# Fitting a minibinder to a bacterial Aha1-like domain

The starting design was a helical minibinder of 63 residues, lying against the β-strands of a bacterial Activator of Hsp90 ATPase homologue 1/2-like C-terminal domain-containing protein.

Target: MTAPTLDSPRDTWDIDREIVLTRVYDHPIERVFAAWTEPEAITSWFSPAGFTCETLDCDIREGGLWRFVYNGPDGTRWGNRIFFLSIDPPRRLVMDHGSDTDDDPNRFRVTVTFDAQSNGKTVVSLRQLHPTTAQRDGAIGFGAVEIGNTTMDGLARYLDG

Starting binder: MPFSFDLEKLREALREAGISEAAFAVVVEVEEEEEDFKAIVRRLAEEYEVSPEKRAAIERAME

Predicted starting complex, target first:
């Protein structure tokens, strides 16, 4: 499989294929954005509650790749592979996320937007677009909303330091 | 919420534009400043590549 690209047209976004998580962080936009793009940061906080993250390979740049393993509380290991498709500091990040296997049919597009507020806080919207409604529903059934929410809570803890 | 416009009218315009209720609902609950809120709505319209006609409807709903 070749690396995924930005070619998917946005006018084909389907609300039934989407999972959206939104948070407001009490931190400035440059710091919140850096937490997603600095390797020492994202590799330390980007995991669901109860999981640990083991990085295998990390190259955070446009066209780069992050390979990691989530170690679950029961000892199950989940290989993960993220491609960084677009990095537009400090407001936008596009990734492609899936298992650490070639030709994973369940890979999903992740668009993260960051918006500075007049009160010094930052709004972060994380939008996952799954290939089909059935795959989105499957991810929800696997706990993707709960997993995503605990991961975003972890970012708050990282930023609060 | 003491915004100068009808939030339910805006919600309807966003729904007709295909914007996720989840993306909108959390921002409504936490934003206190009207201009910050409008900026987020405009960001959503941009990210969902909303047509010029539906962007205009969204703007009218925030008047």
């Amino acid at each position: 499989m070749t690396a995924p690209t930005l070619d998917s047209p946005r006018d084909t976004w389907d609300i039934d294929r989407e999972i959206v998580l939104t948070r407001v962080y009490d931190h400035p936009i440059e710091r919140v954005f850096a937490a997603w793009t600095e390797p020492e940061a994202i590799t330390s906080w980007f995991s669901p509650a109860g999981f640990t993250c083991e990085t295998l390979d990390c190259d955070i740049r446009e066209g780069g790749l992050w390979r990691f393993v989530y170690n679950g509380p029961d000892g199950t290991r989940w290989g993960n592979r993220i491609f960084f498709l677009s990095i537009d500091p400090p407001r936008r990040l596009v990734m492609d996320h899936g298992s650490d296997t070639d030709d994973d049919p369940n890979r999903f597009r992740v668009t993260v937007t960051f918006d500075a507020q007049s009160n010094g806080k930052t709004v972060v919207s994380l939008r996952q677009l799954h290939p089909t409604t059935a795959q989105r529903d499957g991810a929800i059934g696997f706990g993707a909303v709960e997993i995503g929410n605990t991961t975003m809570d972890g970012l708050a803890r990282y930023l609060d330091g | 919420m003491p915004f100068s416009f009808d939030l339910e009218k805006l919600r309807e315009a966003l729904r007709e534009a295909g914007i996720s209720e989840a993306a909108f609902a959390v921002v409504v609950e936490v934003e206190e400043e009207e201009e910050d809120f409008k900026a987020i709505v405009r960001r959503l319209a941009e990210e969902y590549e909303v047509s010029p006609e539906k962007r205009a409807a969204i703007e009218r709903a925030m008047e």

The binder's Val26 and Val30 rested on the target's Thr22 and Val24, while its third helix supplied Asp36, Ile40, Arg43, Glu47 and Tyr48. All structures and outcomes here were computed, and none was confirmed by experiment. Each variant was compared with the baseline, the best design up to that point.

## 1. Positions 30, 36 and 43

Swapping valine 30 to threonine, aspartate 36 to serine and arginine 43 to glutamine sharply reduced predicted binding. No reliable pose emerged. Binder Asp36 had hydrogen-bonded to target Ser118, and binder Arg43 had formed a salt bridge with target Asp115. Shorter or uncharged replacements may have weakened both links.

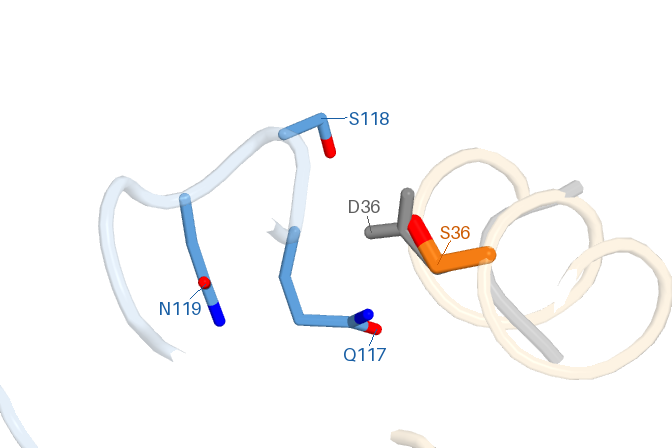
Aspartate 36 to serine, overlaid on the earlier pose near target Gln117, Ser118 and Asn119, with the old side chain gray, the new orange and target residues blue. These views use one predicted model apiece and draw its polar contacts as dashes; the text goes by what most predictions agree on, which may be fewer bonds.

## 2. Positions 26 and 49

Valine 26 to glutamate and glutamate 49 to glycine left predicted binding essentially unchanged, and the baseline stayed. Position 26 still touched target Thr22, while position 49 lost target Arg10, suggesting that this loop contact was dispensable.

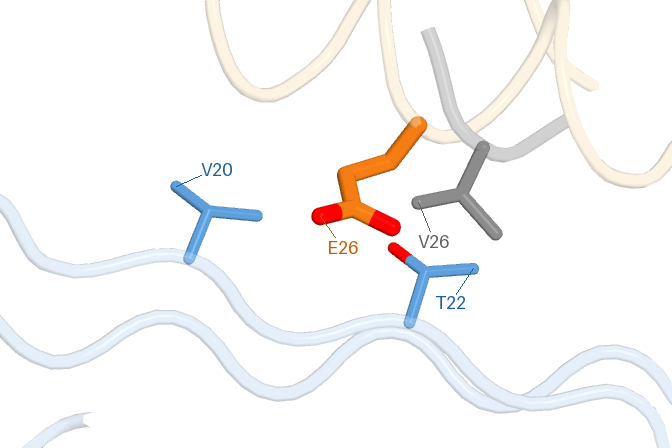
Valine 26 to glutamate beside target Val20 and Thr22.

## 3. Positions 22, 23, 31 and 36

With alanine 22 to valine, alanine 23 to leucine, glutamate 31 to asparagine and aspartate 36 to glycine, predicted affinity was far lower. The placement became uncertain. The first three residues had only grazed the target, whereas glycine removed a side chain bonded to target Ser118, making it a likely contributor.

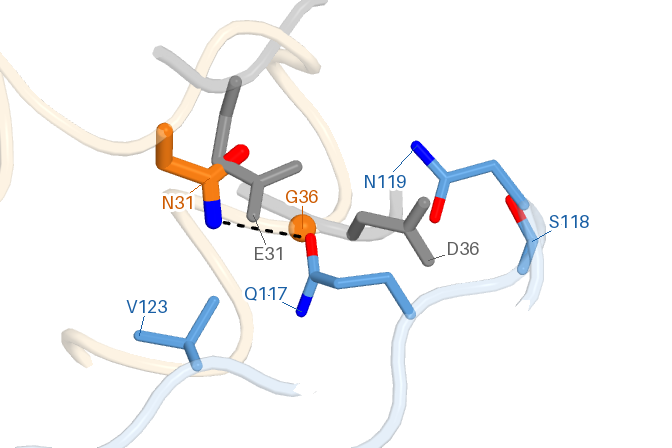
Aspartate 36 to glycine and glutamate 31 to asparagine near target Gln117, Ser118, Asn119 and Val123.

## 4. Positions 33 and 48

Glutamate 33 to arginine and tyrosine 48 to histidine greatly reduced predicted binding, leaving no dependable pose. Binder Tyr48 had hydrogen-bonded to target Glu18 and leaned on target Arg127, and histidine may be too short for both jobs. The charge reversal near target Ser118 could also have mattered.

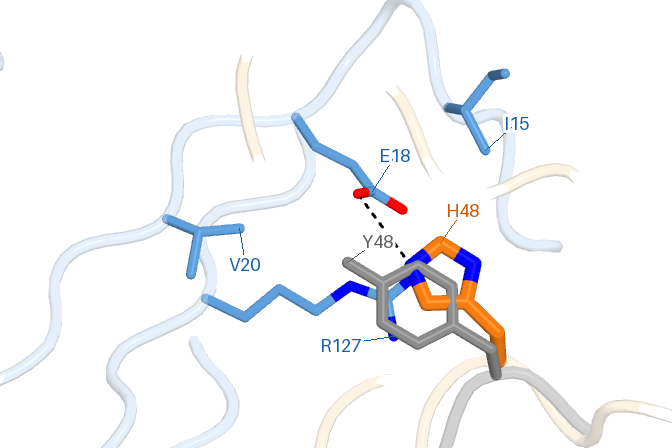
Tyrosine 48 to histidine among target Ile15, Glu18, Val20 and Arg127.

## 5. Positions 26, 30, 47 and 48

Valine 26 to leucine, valine 30 to isoleucine, glutamate 47 to isoleucine and tyrosine 48 to leucine gave much lower predicted affinity. The binder found no convincing position. Hydrocarbon side chains could replace neither Glu47's salt bridges to target Arg92 and Arg127 nor Tyr48's hydrogen bond, which probably contributed.

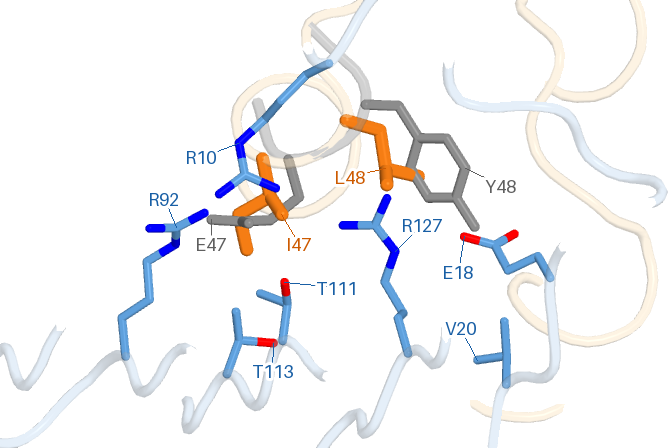
Glutamate 47 to isoleucine and tyrosine 48 to leucine, overlaid on the earlier pose near target Glu18, Arg92 and Arg127.

## 6. Positions 26 and 54

Valine 26 to alanine and lysine 54 to histidine improved predicted binding, and this became the baseline. Alanine only brushed target Thr22, and position 54 had no lasting contact before or after. The contacts did not explain the gain.

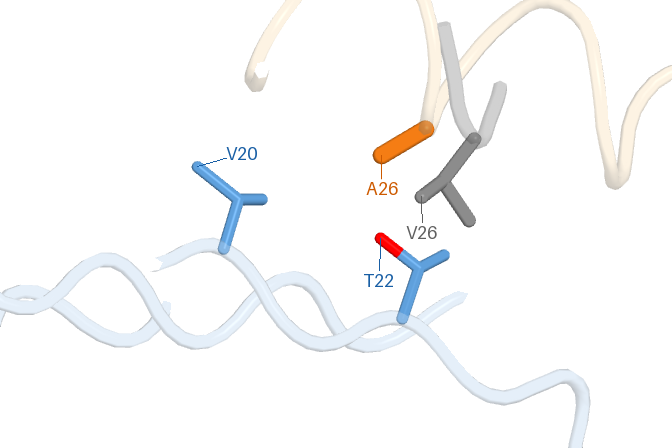
Valine 26 to alanine near target Val20 and Thr22, with the old binder overlaid on the new pose.

## 7. Positions 30, 36 and 49

After valine 30 to aspartate, aspartate 36 to serine and glutamate 49 to phenylalanine, predicted binding fell steeply. The pose was unresolved. A charge now replaced the nonpolar partner of target Val24, and position 36 again lost its carboxylate; either could have hurt. Binder Glu49 had merely skimmed target Pro9.

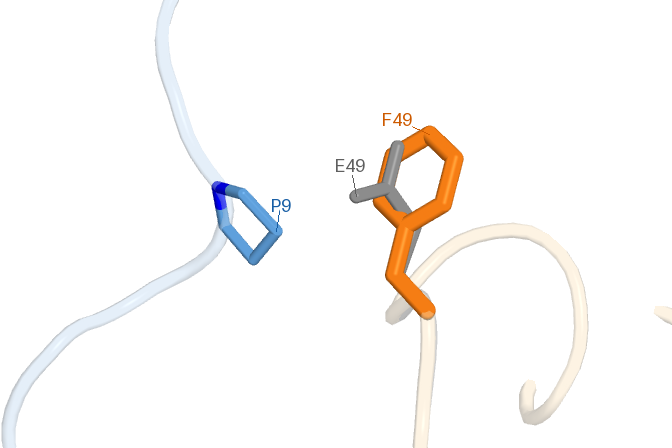
Glutamate 49 to phenylalanine, overlaid on the earlier pose beside target Pro9.

## 8. Positions 29 and 30

Glutamate 29 to leucine and valine 30 to isoleucine lowered predicted affinity. The longer isoleucine kept target Val24 and reached target Val123, while position 29 stayed unengaged. Extra packing evidently did not guarantee a benefit, and the contacts left the decline unexplained.

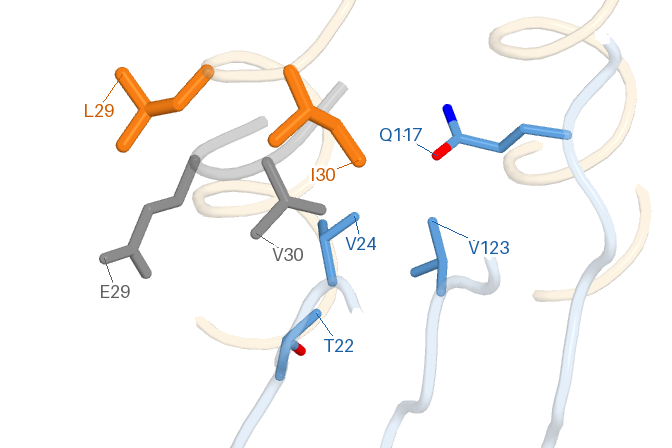
Valine 30 to isoleucine and glutamate 29 to leucine near target Thr22, Val24, Gln117 and Val123.

## 9. Positions 30, 33 and 40

Valine 30 to isoleucine, glutamate 33 to aspartate and isoleucine 40 to leucine raised predicted affinity, and all three were kept. Binder Ile30 again spanned both target valines, Asp33 grazed target Ser118, and Leu40 retained target Asp115 and Val123. Binder Ala26 settled onto target Thr22, and Arg43 gained a hydrogen bond to the backbone of target Phe114. Together, the swaps may have seated the helices better.

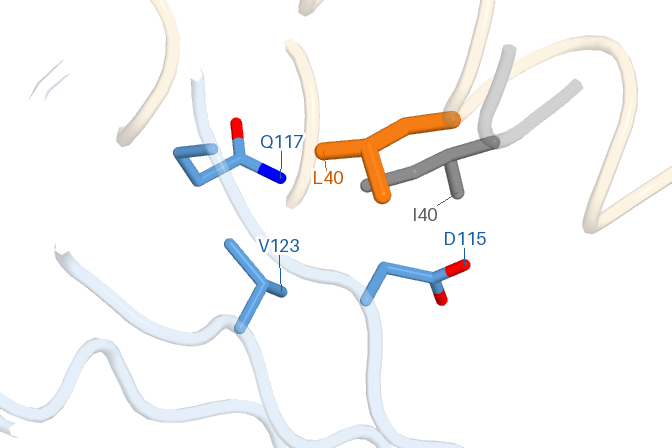
Isoleucine 40 to leucine beside target Asp115, Gln117 and Val123.

## 10. Positions 36, 40 and 47

Aspartate 36 to methionine, leucine 40 to isoleucine and glutamate 47 to leucine reduced predicted binding drastically. No trustworthy pose remained. The acids facing target Ser118, Arg92 and Arg127 had both become nonpolar, plausibly freeing both ends of the helix.

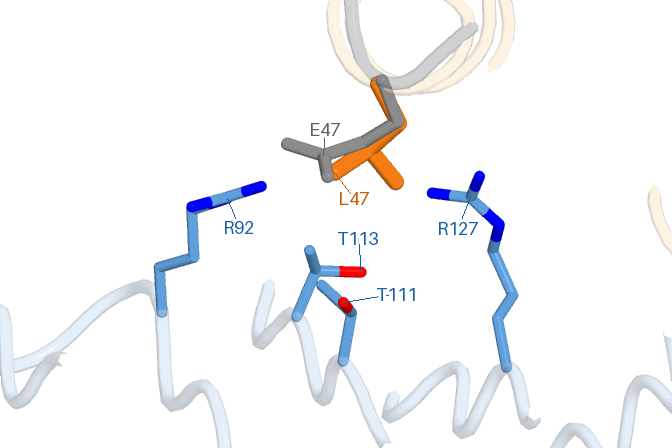
Glutamate 47 to leucine, overlaid on the earlier pose near target Arg92, Thr111, Thr113 and Arg127.

## 11. Positions 3, 29, 56 and 57

Phenylalanine 3 to leucine, glutamate 29 to leucine, alanine 56 to glutamate and alanine 57 to threonine improved predicted binding, giving a new baseline. None of these positions steadily touched the target, before or after. Binder Tyr48 gained packing against target Ile15, so the effect may have been indirect.

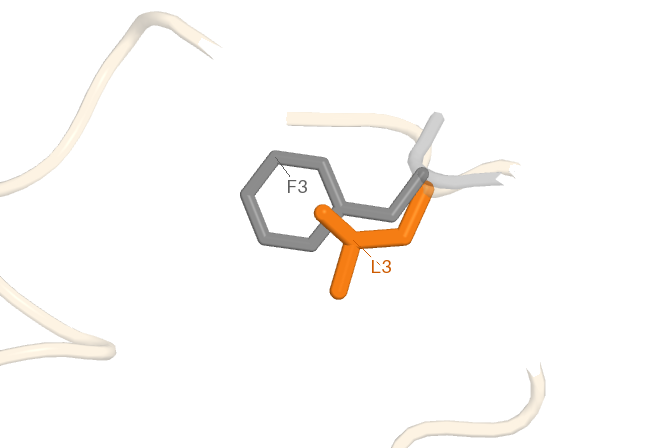
Phenylalanine 3 to leucine, with no target residue close enough to draw.

## 12. Positions 31, 40, 47 and 54

Glutamate 31 to aspartate, leucine 40 to phenylalanine, glutamate 47 to aspartate and histidine 54 to glutamine made predicted affinity far lower. Binder Phe40 kept the same partners, but Asp47 lost both salt bridges, leaving a backbone hydrogen bond with target Arg127. Aspartate is one carbon shorter than glutamate, so reach probably mattered alongside charge.

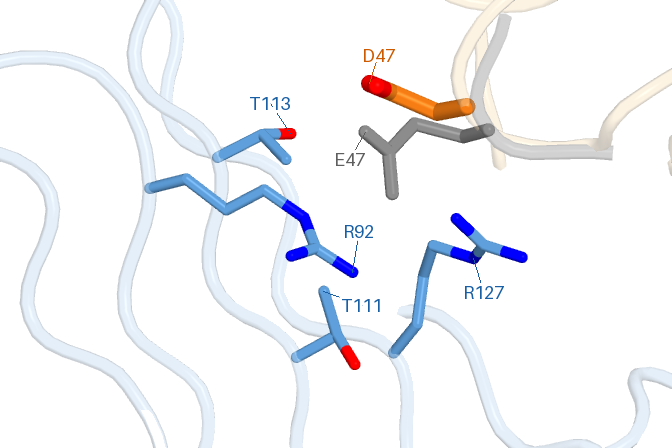
Glutamate 47 to aspartate near target Arg92, Thr111, Thr113 and Arg127.

## 13. Positions 32 and 46

Predicted binding was reduced by glutamate 32 to aspartate and glutamate 46 to aspartate. Binder Asp32 gained a hydrogen bond to target Asn119, and position 46 stayed unengaged. Despite new contacts elsewhere, binder Ile30 left both target valines and Tyr48 left target Ile15, losses that may have outweighed the gains.

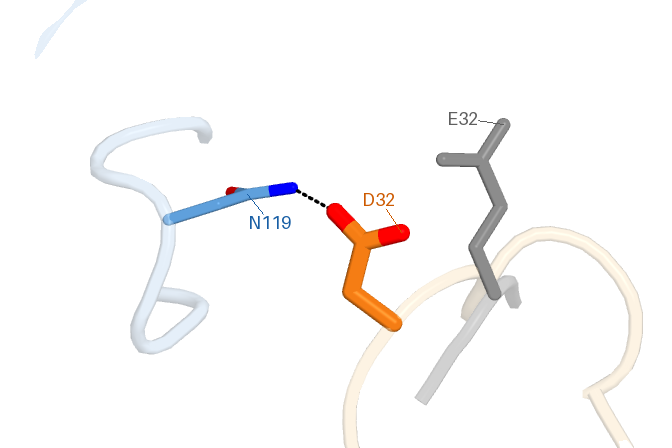
Glutamate 32 to aspartate beside target Asn119.

## 14. Positions 26, 33, 46 and 49

Alanine 26 to valine, aspartate 33 to glutamate, glutamate 46 to aspartate and glutamate 49 to glycine caused a large drop in predicted affinity. Their own contacts hardly changed. However, binder Asp36 stopped packing against target Ser118, and Arg43 lost its bond to target Phe114, suggesting a shifted third helix.

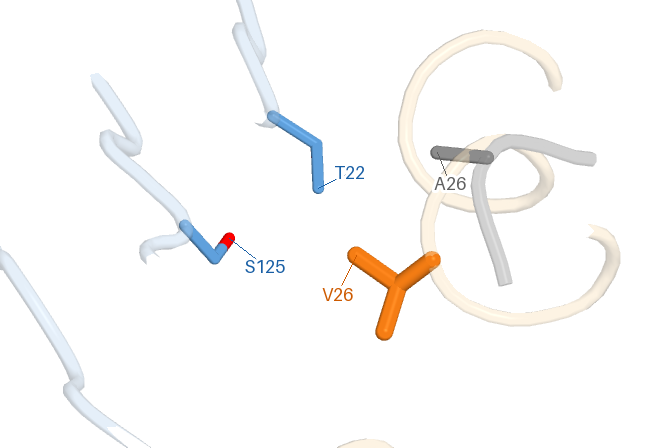
Alanine 26 to valine near target Thr22 and Ser125.

## 15. Positions 2, 32 and 46

With proline 2 to serine, glutamate 32 to aspartate and glutamate 46 to aspartate, predicted affinity was lower. None made steady contact, yet binder Ile30 lost target Val123 and Tyr48 lost target Ile15. Every variant carrying Asp46 had declined, perhaps because aspartate suits helices poorly, though that swap was never isolated.

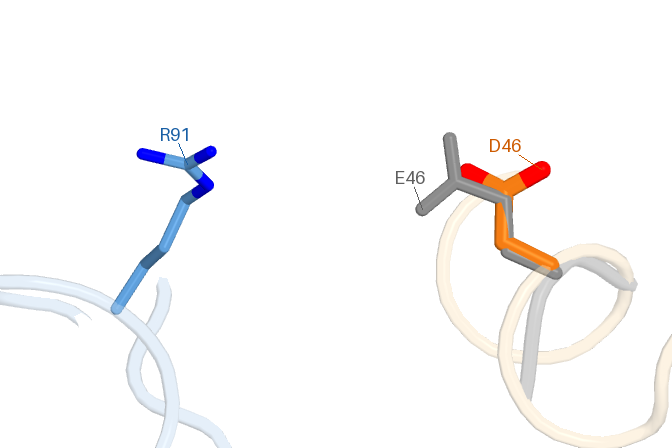
Glutamate 46 to aspartate near target Arg91.

## 16. Positions 24, 27, 28 and 32

Phenylalanine 24 to methionine, valine 27 to leucine, valine 28 to serine and glutamate 32 to aspartate improved predicted binding and were carried forward. Only Asp32 engaged directly, hydrogen-bonding to target Asn119, as it had in the weaker-predicted variant 13. The second helix apparently repacked: binder Ala22 met target Val20 and Leu29 met target Thr22 and Arg23, while Ile30 left both target valines and Leu40 left target Val123.

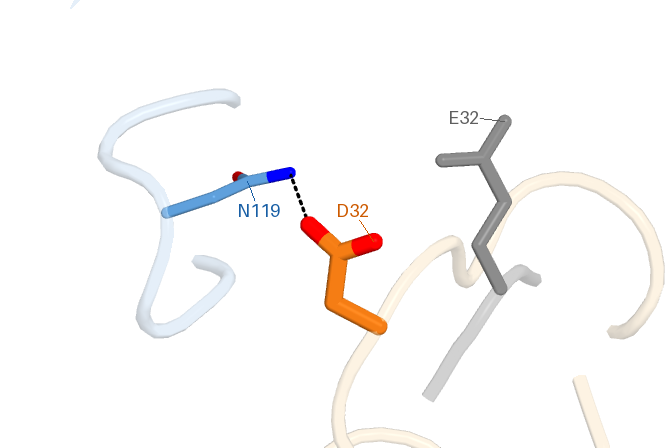
Glutamate 32 to aspartate next to target Asn119.

## 17. Positions 23, 31 and 36

Alanine 23 to proline, glutamate 31 to phenylalanine and aspartate 36 to histidine severely reduced predicted binding, with no credible pose. In the baseline, binder Glu31 had bonded to target Asn119 and formed a salt bridge with target Lys121. Losing it, replacing Asp36 or kinking the helix with proline could each have contributed.

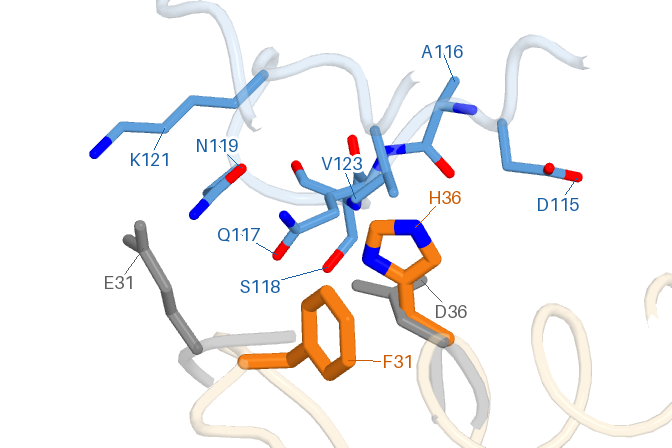
Aspartate 36 to histidine and glutamate 31 to phenylalanine, overlaid on the earlier pose near target Gln117, Ser118, Asn119 and Lys121.

## What the predictions favored

Variant 16 was the best overall, combining the swaps from variants 6, 9, 11 and 16. Its modelled interface was confident, and its predicted affinity was far higher than the starting design's.

Final binder: MPLSFDLEKLREALREAGISEAAMAALSLIEDDEEDFKALVRRLAEEYEVSPEHRETIERAME

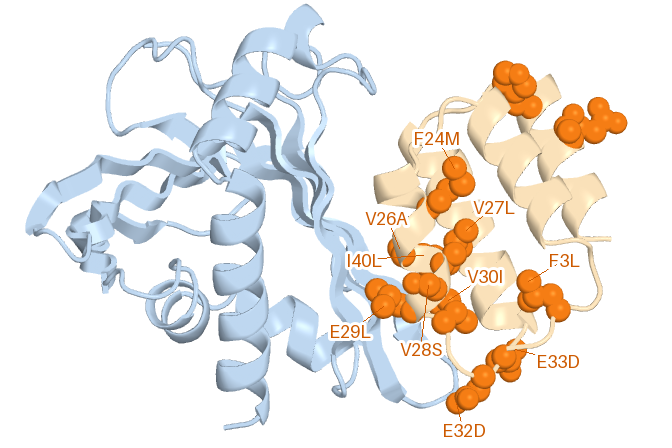
The final complex, with the target pale blue, the binder pale orange and side chains differing from the start as orange spheres.

Because swaps always came in groups, preferences at single positions remained inferences. The predictions favored polar anchors along the binder's third helix: Asp36 for target Ser118, Arg43 for target Asp115, Glu47 for target Arg92 and Arg127, and Tyr48 for target Glu18. Acidic binder residues at 31 to 33 complemented target Ser118, Asn119 and Lys121.

For packing, they favored small alanines at binder positions 22 and 26, facing target Val20 and Thr22, with aliphatic side chains at 29, 30 and 40. Leu29 ultimately covered target Val24 and Val123. They argued against polar residues at 30, aspartate at 46, a shorter or nonpolar residue at 47, and replacing Arg43 or Tyr48. Above all, they favored keeping Asp36, since every variant that replaced it lost a reliable pose.